# Reshaping an antibody Fv against the S1 domain of RRP5

The target, the S1 motif domain of the Arabidopsis thaliana rRNA biogenesis protein RRP5: GMVTKAKVISVDTFGAIVQFSGGLKAMCPLRHMSEFEVTKPRKKFKVGAELVFRVLGCKSKRITVTYK

The starting antibody Fv: VH: QVQLVQSGAEVKKPGASVKVSCKASGYTSTNYYIHWVRQAPGQGLEWVGWIYFKVDFEFYAQKFRGRVTMTRDTSISTAYMELSRLRSDDTAVYYCARSAPLDSSPRSAFDPWGRGTLVTVSS VL: QAVLTQPPSVSGAPGQRVTISCTGSSSNIGAGYSVHWYQQLPGTAPKLLIYEDDKRPSGVPDRFSGSKSGTSASLAITGLQAEDEADYYCQSFDYSLDEYVFGGGTQLTVL

This is the structural model for those sequences.
């Protein structure tokens, strides 16, 4: 549930990798990047963009976030 | 010219671990993914996972979670895959392959591939 | 079992046209994910043949072509030649697994 800023560091077919100010990294699956485009990221998801994400949890040592 | 050079063949006993290396040669950037794909004798290709070389962030196929670890060393342009608690059905050729991030290239397929590392697990 | 379904084998005579199908589902090809094709000659690593459904890398002859519709993709090879004898794999991404997925492979024999 925590809501915080993270920087987009890579965008690919699976979604995005993002990094919080403390250095921790998380994955945002593609389905969590847009309410209406499953296979294409929204154009605001550029490398270097700072966006606000909500933490969904930790799965297999990976923090997962959503932009929704 | 970009090449992926893999470590040599390994023979292991059940229960052991194996660590395969994949050295990127001819690259001027760290902005790529290394995928690991295995192929058992006479069988098809099976995706194991990826590691993002730039920031050491990885993701594994569900089948291998808990047994596989992917790492990399940027100082020698090398990615590694370690598979633990080996079983006879882990006998396969293990390939590494590169992909460019979608944000930097429209060509996000796996290209190039290493020549493969045969890992044989037998008692 | 492979997530994408391909015929285990296909054959054709030199000069003929063959197609290799790749059938997925609504969580992969049907969701709009790209399909890539790889050629694997005996004893060698896979080589990229077609990317992004229908695009050829430099050095791949135009007699190789790809297409995608609905939940399926197809690789077509026209003017079949002896050197085309190889295994062929399709690949996509599955959002329900969050995994890259391959077809089971198709062995092409040139008769």
């Amino acid at each position: 549930g925590m809501v915080t800023k993270a920087k987009v560091i890579s965008v690919d077919t699976f979604g995005a990798i993002v990094q919080f100010s403390g250095g921790l990294k998380a994955m945002c699956p593609l389905r969590h990047m847009s309410e209406f485009e499953v296979t294409k990221p929204r154009k605001k998801f550029k490398v270097g963009a700072e966006l606000v994400f909500r933490v969904l949890g930790c799965k297999s040592k990976r923090i997962t976030v959503t932009y929704k | 010219q970009v090449q992926l050079v893999q470590s040599g063949a390994e023979v292991k006993k059940p229960g052991a671990s194996v660590k395969v290396s994949c050295k990127a040669s001819g690259y001027t950037s760290t902005n790529y993914y290394i995928h690991w794909v295995r192929q058992a004798p006479g069988q098809g290709l099976e995706w194991v996972g990826w590691i993002y070389f730039k920031v050491d962030f990885e993701f594994y196929a569900q089948k291998f979670r808990g047994r596989v670890t992917m790492t990399r060393d940027t100082s020698i342009s090398t990615a590694y895959m370690e598979l633990s608690r080996l079983r006879s059905d882990d006998t396969a050729v293990y390939y590494c392959a590169r992909s460019a991030p979608l944000d930097s290239s429209p060509r996000s397929a796996f290209d190039p591939w290493g020549r493969g590392t045969l890992v044989t697990v037998s008692s | 079992q492979a997530v994408l379904t391909q015929p285990p084998s296909v054959s054709g005579a030199p000069g003929q046209r063959v197609t290799i199908s790749c059938t997925g589902s609504s969580s992969n090809i049907g969701a709009g994910y790209s399909v890539h094709w790889y050629q694997q000659l005996p004893g060698t690593a896979p080589k990229l043949l077609i990317y992004e459904d229908d695009k050829r890398p430099s050095g791949v002859p135009d007699r190789f072509s790809g297409s995608k519709s609905g939940t399926s993709a197809s690789l077509a090879i026209t003017g079949l030649q002896a050197e085309d004898e190889a295994d062929y794999y399709c690949q996509s991404f599955d959002y329900s697994l969050d995994e890259y997925v391959f077809g089971g492979g198709t062995q092409l024999t040139v008769l």

Numbering is sequential along each chain. H: and L: mark the binder's heavy and light chains, and target residues have no prefix.

The site includes strands bearing Ile9, Ser10, Ile17, Lys25, Met27 and Arg62, met mainly by CDR-H2. Both antibody chains meet the loop holding Asp12, Thr13 and Phe14, and the light chain reaches toward Leu30 and Arg31. All structures and binding changes here come from computer prediction rather than experiment.

## 1. H:Tyr52Phe

H:Tyr52 in CDR-H2 rests against Ser10 and Ile17. What happens without its hydroxyl?

Predicted binding is improved, and this becomes the running best. Phenylalanine keeps the same partners, so the contacts offer no clear explanation, though a less polar side chain may be easier to bury beside Ile17.

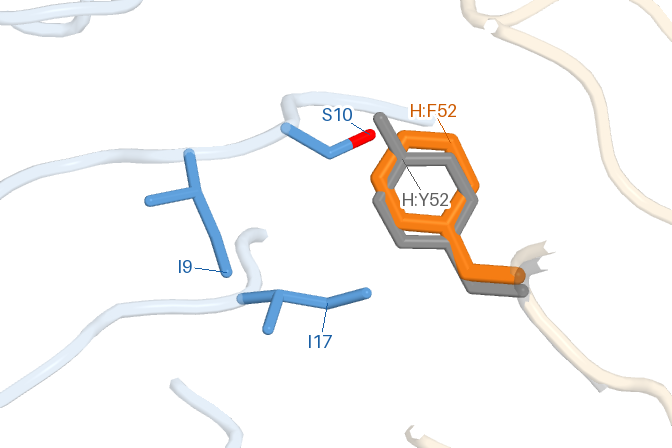
H:Tyr52Phe with the old side chain in gray, the new in orange, and target Ile9, Ser10 and Ile17 in blue. Throughout, dashed lines are the polar contacts of just the one model drawn; the text follows the consensus of the predictions, so the two can differ.

## 2. H:Tyr33Phe/H:Leu102Tyr/L:Tyr33Leu/L:Tyr95Ile

H:Tyr33 hydrogen-bonds to Ser10 and touches Asp12, Phe14 and Ile17, while L:Tyr33 covers Thr13, Leu30 and Val38. Backbone bonds link H:Leu102 to Val11 and Asp12, and L:Tyr95 to Arg31. Does redistributing the tyrosines help?

Computed binding goes down. Those backbone bonds survive and H:Tyr102 reaches Pro41, but H:Phe33 cannot bond to Ser10, L:Leu33 only grazes the target, and H:Asp103 releases Val11. The lost hydrogen bonds may contribute.

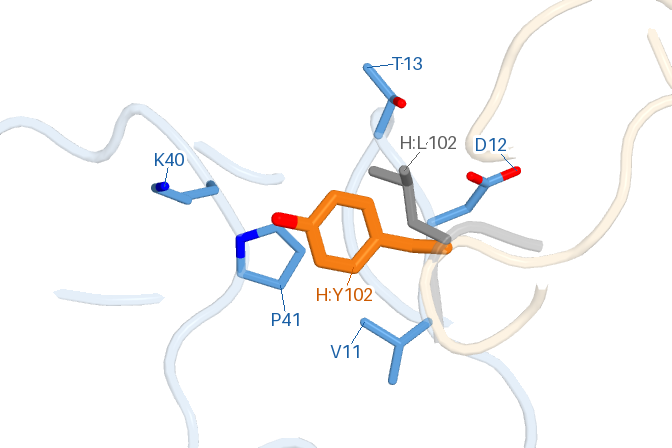
H:Leu102Tyr beside target Val11, Asp12 and Pro41.

## 3. H:Phe52Ile/H:Phe57Trp/L:Asp98Gly/L:Tyr100His

H:Phe52 touches Ser10 and Ile17, and H:Phe57 lies across Ile17, Lys25, Ala26, Met27 and Arg62. In CDR-L3, L:Asp98 pairs with Arg31 and L:Tyr100 meets Thr13. How does reworking both loops fare?

The combination is computed to be unfavorable. H:Trp57 keeps its predecessor's partners, but H:Ile52 moves to Phe14 and neither light-chain replacement holds a steady contact. The antibody shifts, drawing H:Tyr33 and H:Trp50 off Ile17, which may loosen the hydrophobic packing.

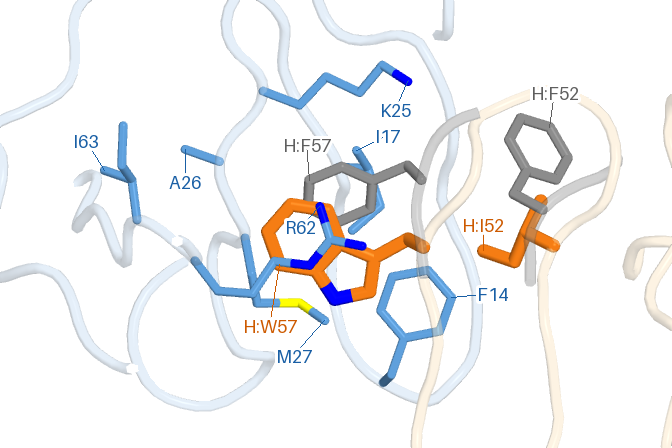
H:Phe52Ile/H:Phe57Trp near target Phe14, Ile17, Met27 and Arg62.

## 4. H:Phe59Arg

H:Phe59 in CDR-H2 leans on Met27. What does a long, charged side chain do here?

Predicted binding is reduced. Arginine still touches Met27, but backbone bonds from H:Glu58 to Arg62 and from H:Leu102 to Asp12 disappear. A positive charge probably fits poorly against a nonpolar methionine with Arg62 nearby.

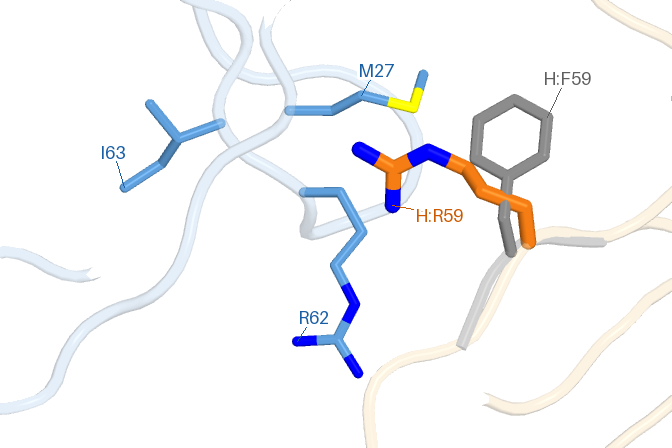
H:Phe59Arg with target Met27, Arg62 and Ile63.

## 5. H:Leu102Val

H:Leu102 in CDR-H3 sits against Asp12, its backbone bonded to Val11 and Asp12. Does side-chain length matter?

Computed binding goes down. Valine preserves these contacts, although L:Tyr33 slips off Val38. Its shorter, beta-branched shape may suit the loop less well, but the contacts leave the cause unsettled.

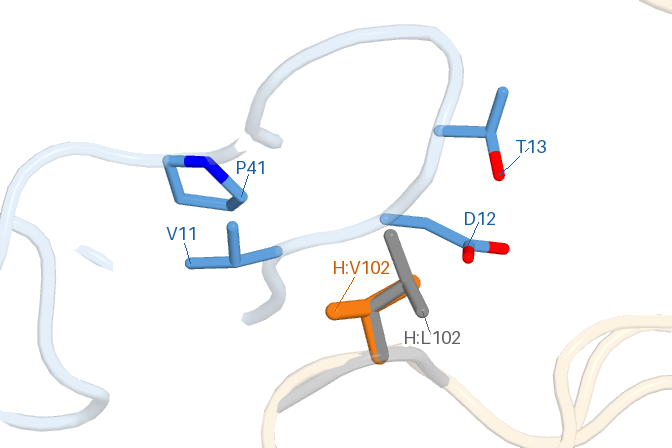
H:Leu102Val near target Val11, Asp12 and Pro41.

## 6. H:Phe59Met/L:Tyr100Lys

H:Phe59 meets Met27, and L:Tyr100 meets Thr13. What if flexible chains replace both rings?

Predicted binding is greatly reduced. The antibody can no longer be placed reliably, so no new contacts can be read. Losing flat packing surfaces or burying a charge could be responsible.

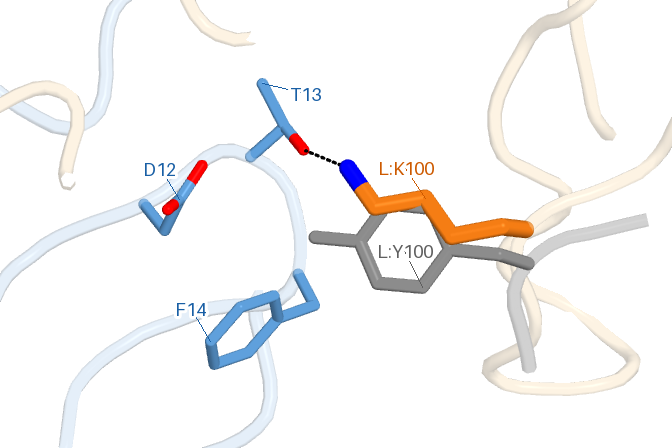
L:Tyr100Lys with target Asp12, Thr13 and Phe14.

## 7. H:Ser99Lys/L:Tyr33Leu/L:Tyr95Ile/L:Asp98Thr

H:Ser99 in CDR-H3 scarcely reaches Asp12, and L:Tyr33 covers Thr13, Leu30 and Val38. Arg31 bonds to the backbone of L:Tyr95 and forms a salt bridge with L:Asp98. What comes of changing charges and trimming rings together?

The set is computed to be favorable and becomes the running best. H:Lys99 forms a salt bridge with Asp12 and a hydrogen bond to Thr13, while H:Ser108 gains a bond to Asp12. L:Ile95 nestles against Leu30 and Arg31, L:Thr98 hydrogen-bonds to Arg31, and L:Leu33 makes only glancing contact.

Both tyrosine replacements also appear in the unfavorable trial 2, so their companions seem to matter, but none can be credited alone.

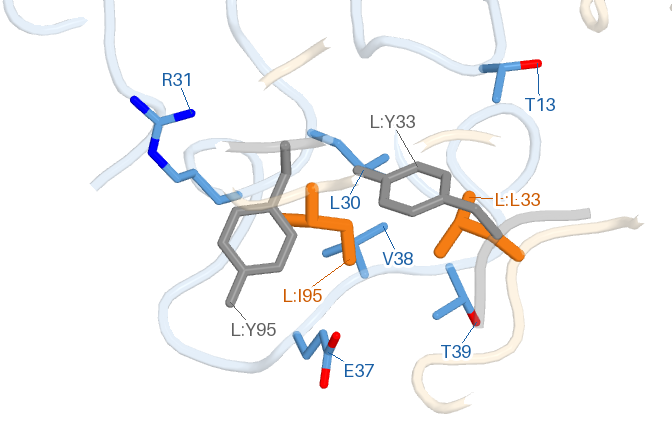
L:Tyr33Leu/L:Tyr95Ile among target Thr13, Leu30, Arg31 and Val38.

## 8. H:Phe57Tyr

H:Phe57 now covers Ile17, Lys25, Ala26 and Met27. Does an added hydroxyl make a difference?

Predicted binding is essentially unchanged, so phenylalanine stays. Tyrosine keeps the packing and bonds to Arg62 and the Met27 backbone, but H:Glu58 loses its salt bridge to Arg62. The gains and loss may cancel.

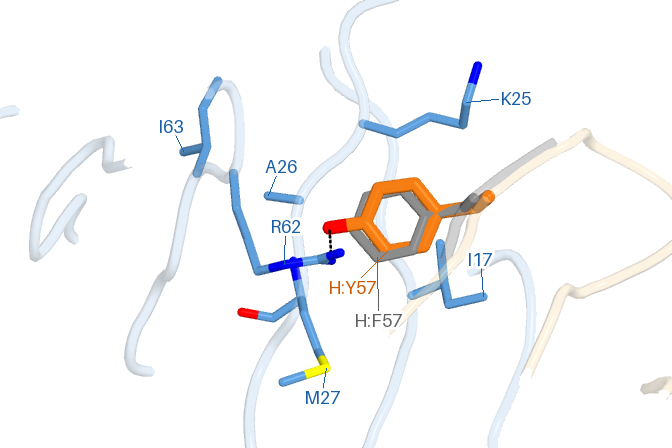
H:Phe57Tyr against target Ile17, Lys25, Met27 and Arg62.

## 9. H:Phe52Ser/H:Ser108Asp

H:Phe52 rests on Ser10 and Ile17, and H:Ser108 in CDR-H3 hydrogen-bonds to Asp12. What follows from removing the ring and adding an acid?

Computed binding goes up, and both replacements join the running best. H:Ser52 hardly touches Ile17, but H:Val55 now does, and the backbones of H:Val55 and H:Asp56 bond to Lys25 and Arg62, respectively. H:Asp108 bonds to Thr13 as H:Lys99 lets go of it.

A smaller residue may let CDR-H2 settle against the strands, and H:Lys99 may temper repulsion between H:Asp108 and nearby Asp12. The two replacements' effects cannot be separated.

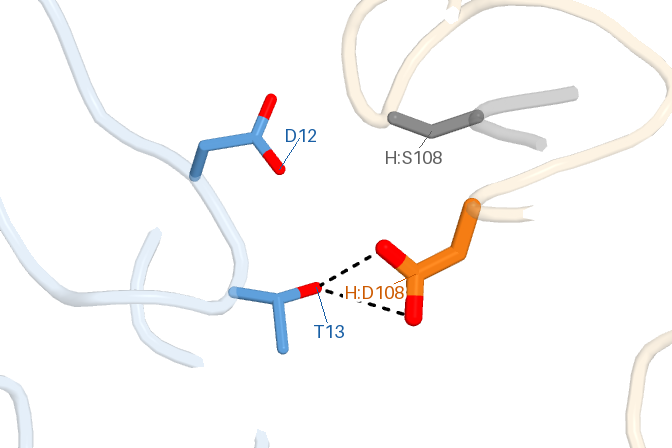
H:Ser108Asp beside target Asp12 and Thr13.

## 10. H:Phe57Leu

H:Phe57 spans Ile17, Lys25, Ala26, Met27 and Arg62. How does an aliphatic side chain compare?

The replacement is computed to be unfavorable. Leucine reaches only Ile17, while H:Trp50 leaves Met27 and H:Asp56 loses its bond to Arg62. Since tyrosine and tryptophan both maintain the coverage, this patch seems to need an aromatic ring's breadth.

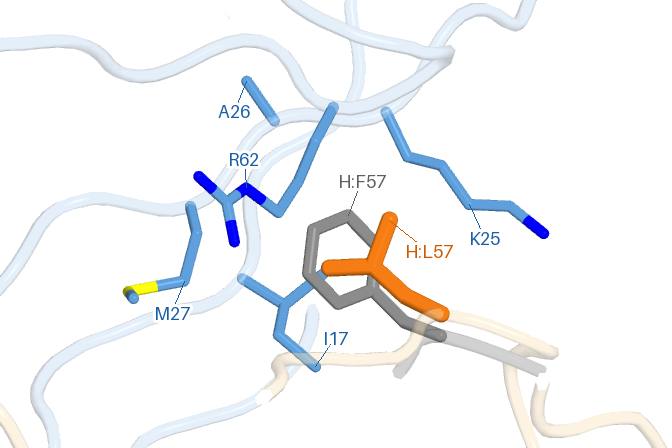
H:Phe57Leu with target Ile17, Lys25, Met27 and Arg62.

## 11. H:Val55Thr/H:Lys99His/H:Asp108His/L:Tyr100Phe

H:Val55 touches Ile9 and Ile17, H:Lys99 pairs with Asp12, H:Asp108 bonds to Thr13, and L:Tyr100 skims the Asp12 loop. How do histidines around that loop fare, with a hydroxyl added and another removed?

Computed binding goes down sharply. H:His99 hydrogen-bonds to Asp12 in place of the salt bridge, H:His108 bonds to Thr13, and L:Phe100 touches Thr13. H:Thr55 loses Ile17, and L:Ile95 comes off Arg31. Thinner packing and bulky rings near Asp12 may both contribute, though the contacts hardly explain so large a drop.

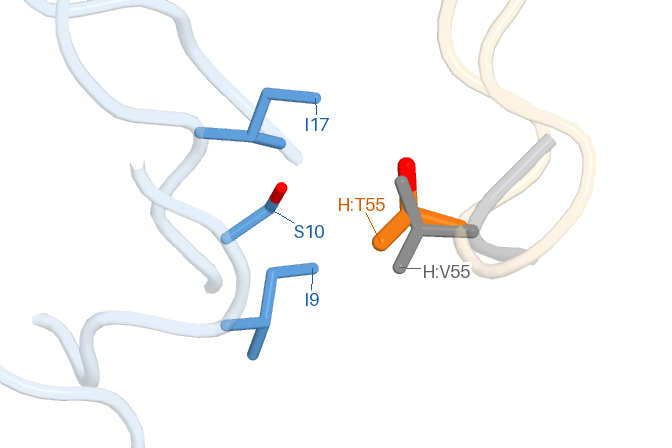
H:Val55Thr near target Ile9, Ser10 and Ile17.

## 12. H:Asp103Gly

H:Asp103 in CDR-H3 lies against Arg42. What happens when its side chain goes?

Predicted binding is about the same, and the running best stands. Glycine only brushes Arg42, but the H:Leu102 backbone gains bonds to Asp12 and Arg42, and H:Tyr33 bonds to Asp12. Either the aspartate contributes little or these bonds compensate.

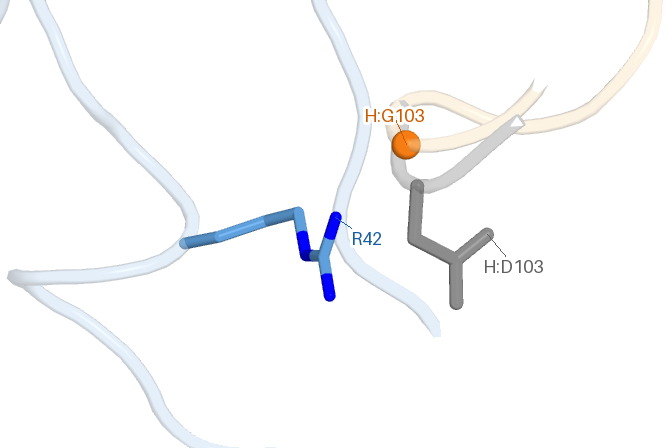
H:Asp103Gly beside target Arg42.

## 13. H:Tyr33Phe/H:Val55Thr/L:Phe93Tyr/L:Ile95Trp

H:Tyr33 bonds to Ser10, and H:Val55 meets Ile9 and Ile17. L:Phe93 covers Thr13, Phe14 and Leu30, while L:Ile95 touches Leu30 and Arg31. What do relocated hydroxyls and a large ring bring?

Predicted binding is reduced. L:Trp95 contacts Arg31 and Glu37, but both light-chain positions leave Leu30. H:Phe33 gives up the Ser10 bond and H:Thr55 loses Ile17. These heavy-chain losses echo trials 2 and 11, suggesting that the contacts matter, although neither is tested alone.

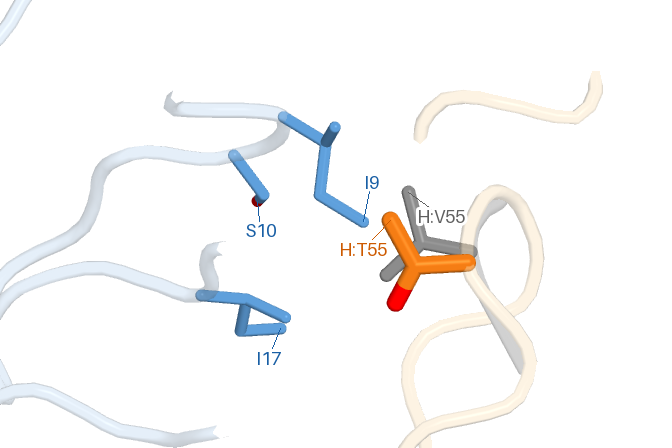
H:Val55Thr with target Ile9, Ser10 and Ile17.

## 14. H:Tyr33Asn/H:Phe57Leu/H:Ala100Lys/H:Pro101Leu

H:Tyr33 engages Ser10, Asp12 and Phe14, and H:Phe57 spans the strands. H:Ala100 and H:Pro101 sit just within reach of Asp12. What if bulk moves from those rings into CDR-H3?

The set is computed to be strongly unfavorable. H:Leu101 presses on Asp12, but H:Lys100 forms no salt bridge. H:Asn33 retains only faint contact, H:Leu57 holds only Ile17, and Arg62 loses its bonds to H:Asp56 and H:Glu58. Removing both rings probably costs more than CDR-H3 recovers.

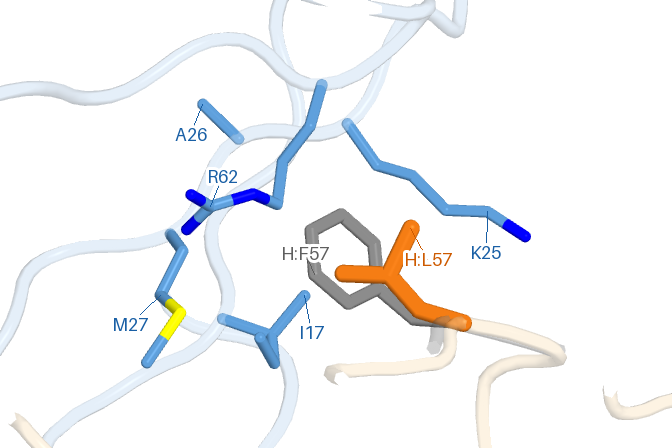
H:Phe57Leu near target Ile17, Ala26, Met27 and Arg62.

## 15. H:Lys99Ser/L:Ile95Tyr

H:Lys99 pairs with Asp12, and L:Ile95 rests on Leu30 and Arg31. What does restoring the starting residues do?

Predicted binding is roughly unchanged, so the running best is kept. H:Ser99 has no lasting contact, and L:Tyr95 touches Arg31. H:Tyr33 and the H:Leu102 backbone gain bonds to Asp12, which is no longer close to H:Asp108. The salt bridge appears dispensable here, perhaps because new bonds and reduced repulsion make up for it.

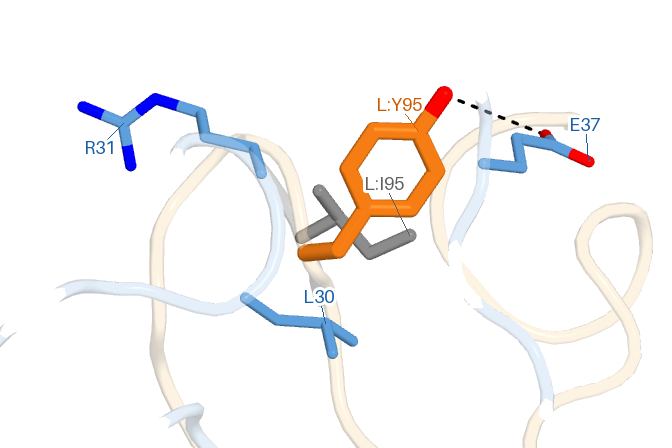
L:Ile95Tyr beside target Leu30, Arg31 and Glu37.

## 16. H:Val55Tyr/H:Glu58His/L:Ala31His/L:Phe93Ser

H:Val55 fits against Ile9 and Ile17, and H:Glu58 pairs with Arg62. L:Ala31 skirts Glu37 and Thr39, while L:Phe93 covers Thr13, Phe14 and Leu30. How does the site respond to these changes of size and charge?

Computed binding goes down steeply, leaving no trustworthy arrangement to inspect. Crowding at H:Tyr55, loss of the acid facing Arg62 and a gap at L:Ser93 are all possible causes.

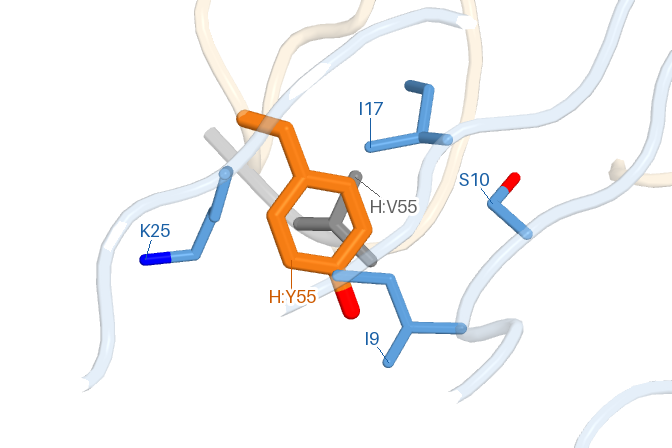
H:Val55Tyr with target Ile9, Ile17 and Lys25.

## The overall best design

The design from trial 9 is the overall best, with predicted binding greatly improved over the start. It carries H:Tyr52Ser/H:Ser99Lys/H:Ser108Asp/L:Tyr33Leu/L:Tyr95Ile/L:Asp98Thr, and its interface is modelled with confidence.

Its sequence: VH: QVQLVQSGAEVKKPGASVKVSCKASGYTSTNYYIHWVRQAPGQGLEWVGWISFKVDFEFYAQKFRGRVTMTRDTSISTAYMELSRLRSDDTAVYYCARKAPLDSSPRDAFDPWGRGTLVTVSS VL: QAVLTQPPSVSGAPGQRVTISCTGSSSNIGAGLSVHWYQQLPGTAPKLLIYEDDKRPSGVPDRFSGSKSGTSASLAITGLQAEDEADYYCQSFDISLTEYVFGGGTQLTVL

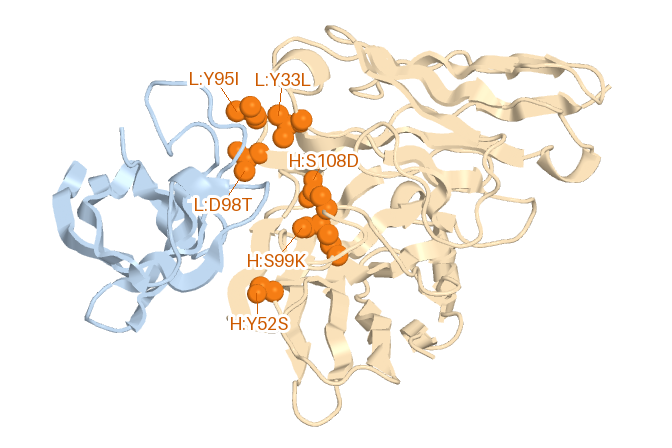
The whole final complex, with the target pale blue, the binder pale orange and side chains that differ from the start as orange spheres.

## What this target wants

The predictions favor broad, uncharged rings over the Ile17 and Met27 patch: phenylalanine or tyrosine at H:57 and phenylalanine at H:59. Beside Asp12, they prefer leucine to valine at H:102. Single replacements support these preferences.

Combined replacements suggest keeping H:Tyr33 for its Ser10 bond, nonpolar H:Val55 against Ile9 and Ile17, acidic H:Glu58 facing Arg62, and aromatic L:Phe93 over Phe14 and Leu30. H:Trp50 also carries hydrophobic contacts but is untested. Small H:Ser52 is favored together with H:Asp108, as is the group of H:Lys99, L:Leu33, L:Ile95 and L:Thr98, although H:99 and L:95 can revert together at little predicted cost. H:103 tolerates glycine.

The predictions argue against leucine at H:57, arginine at H:59, and combinations that strip the rings from H:33, H:59, L:93 or L:100. Extra hydrogen bonds need not improve computed binding when they displace existing interactions.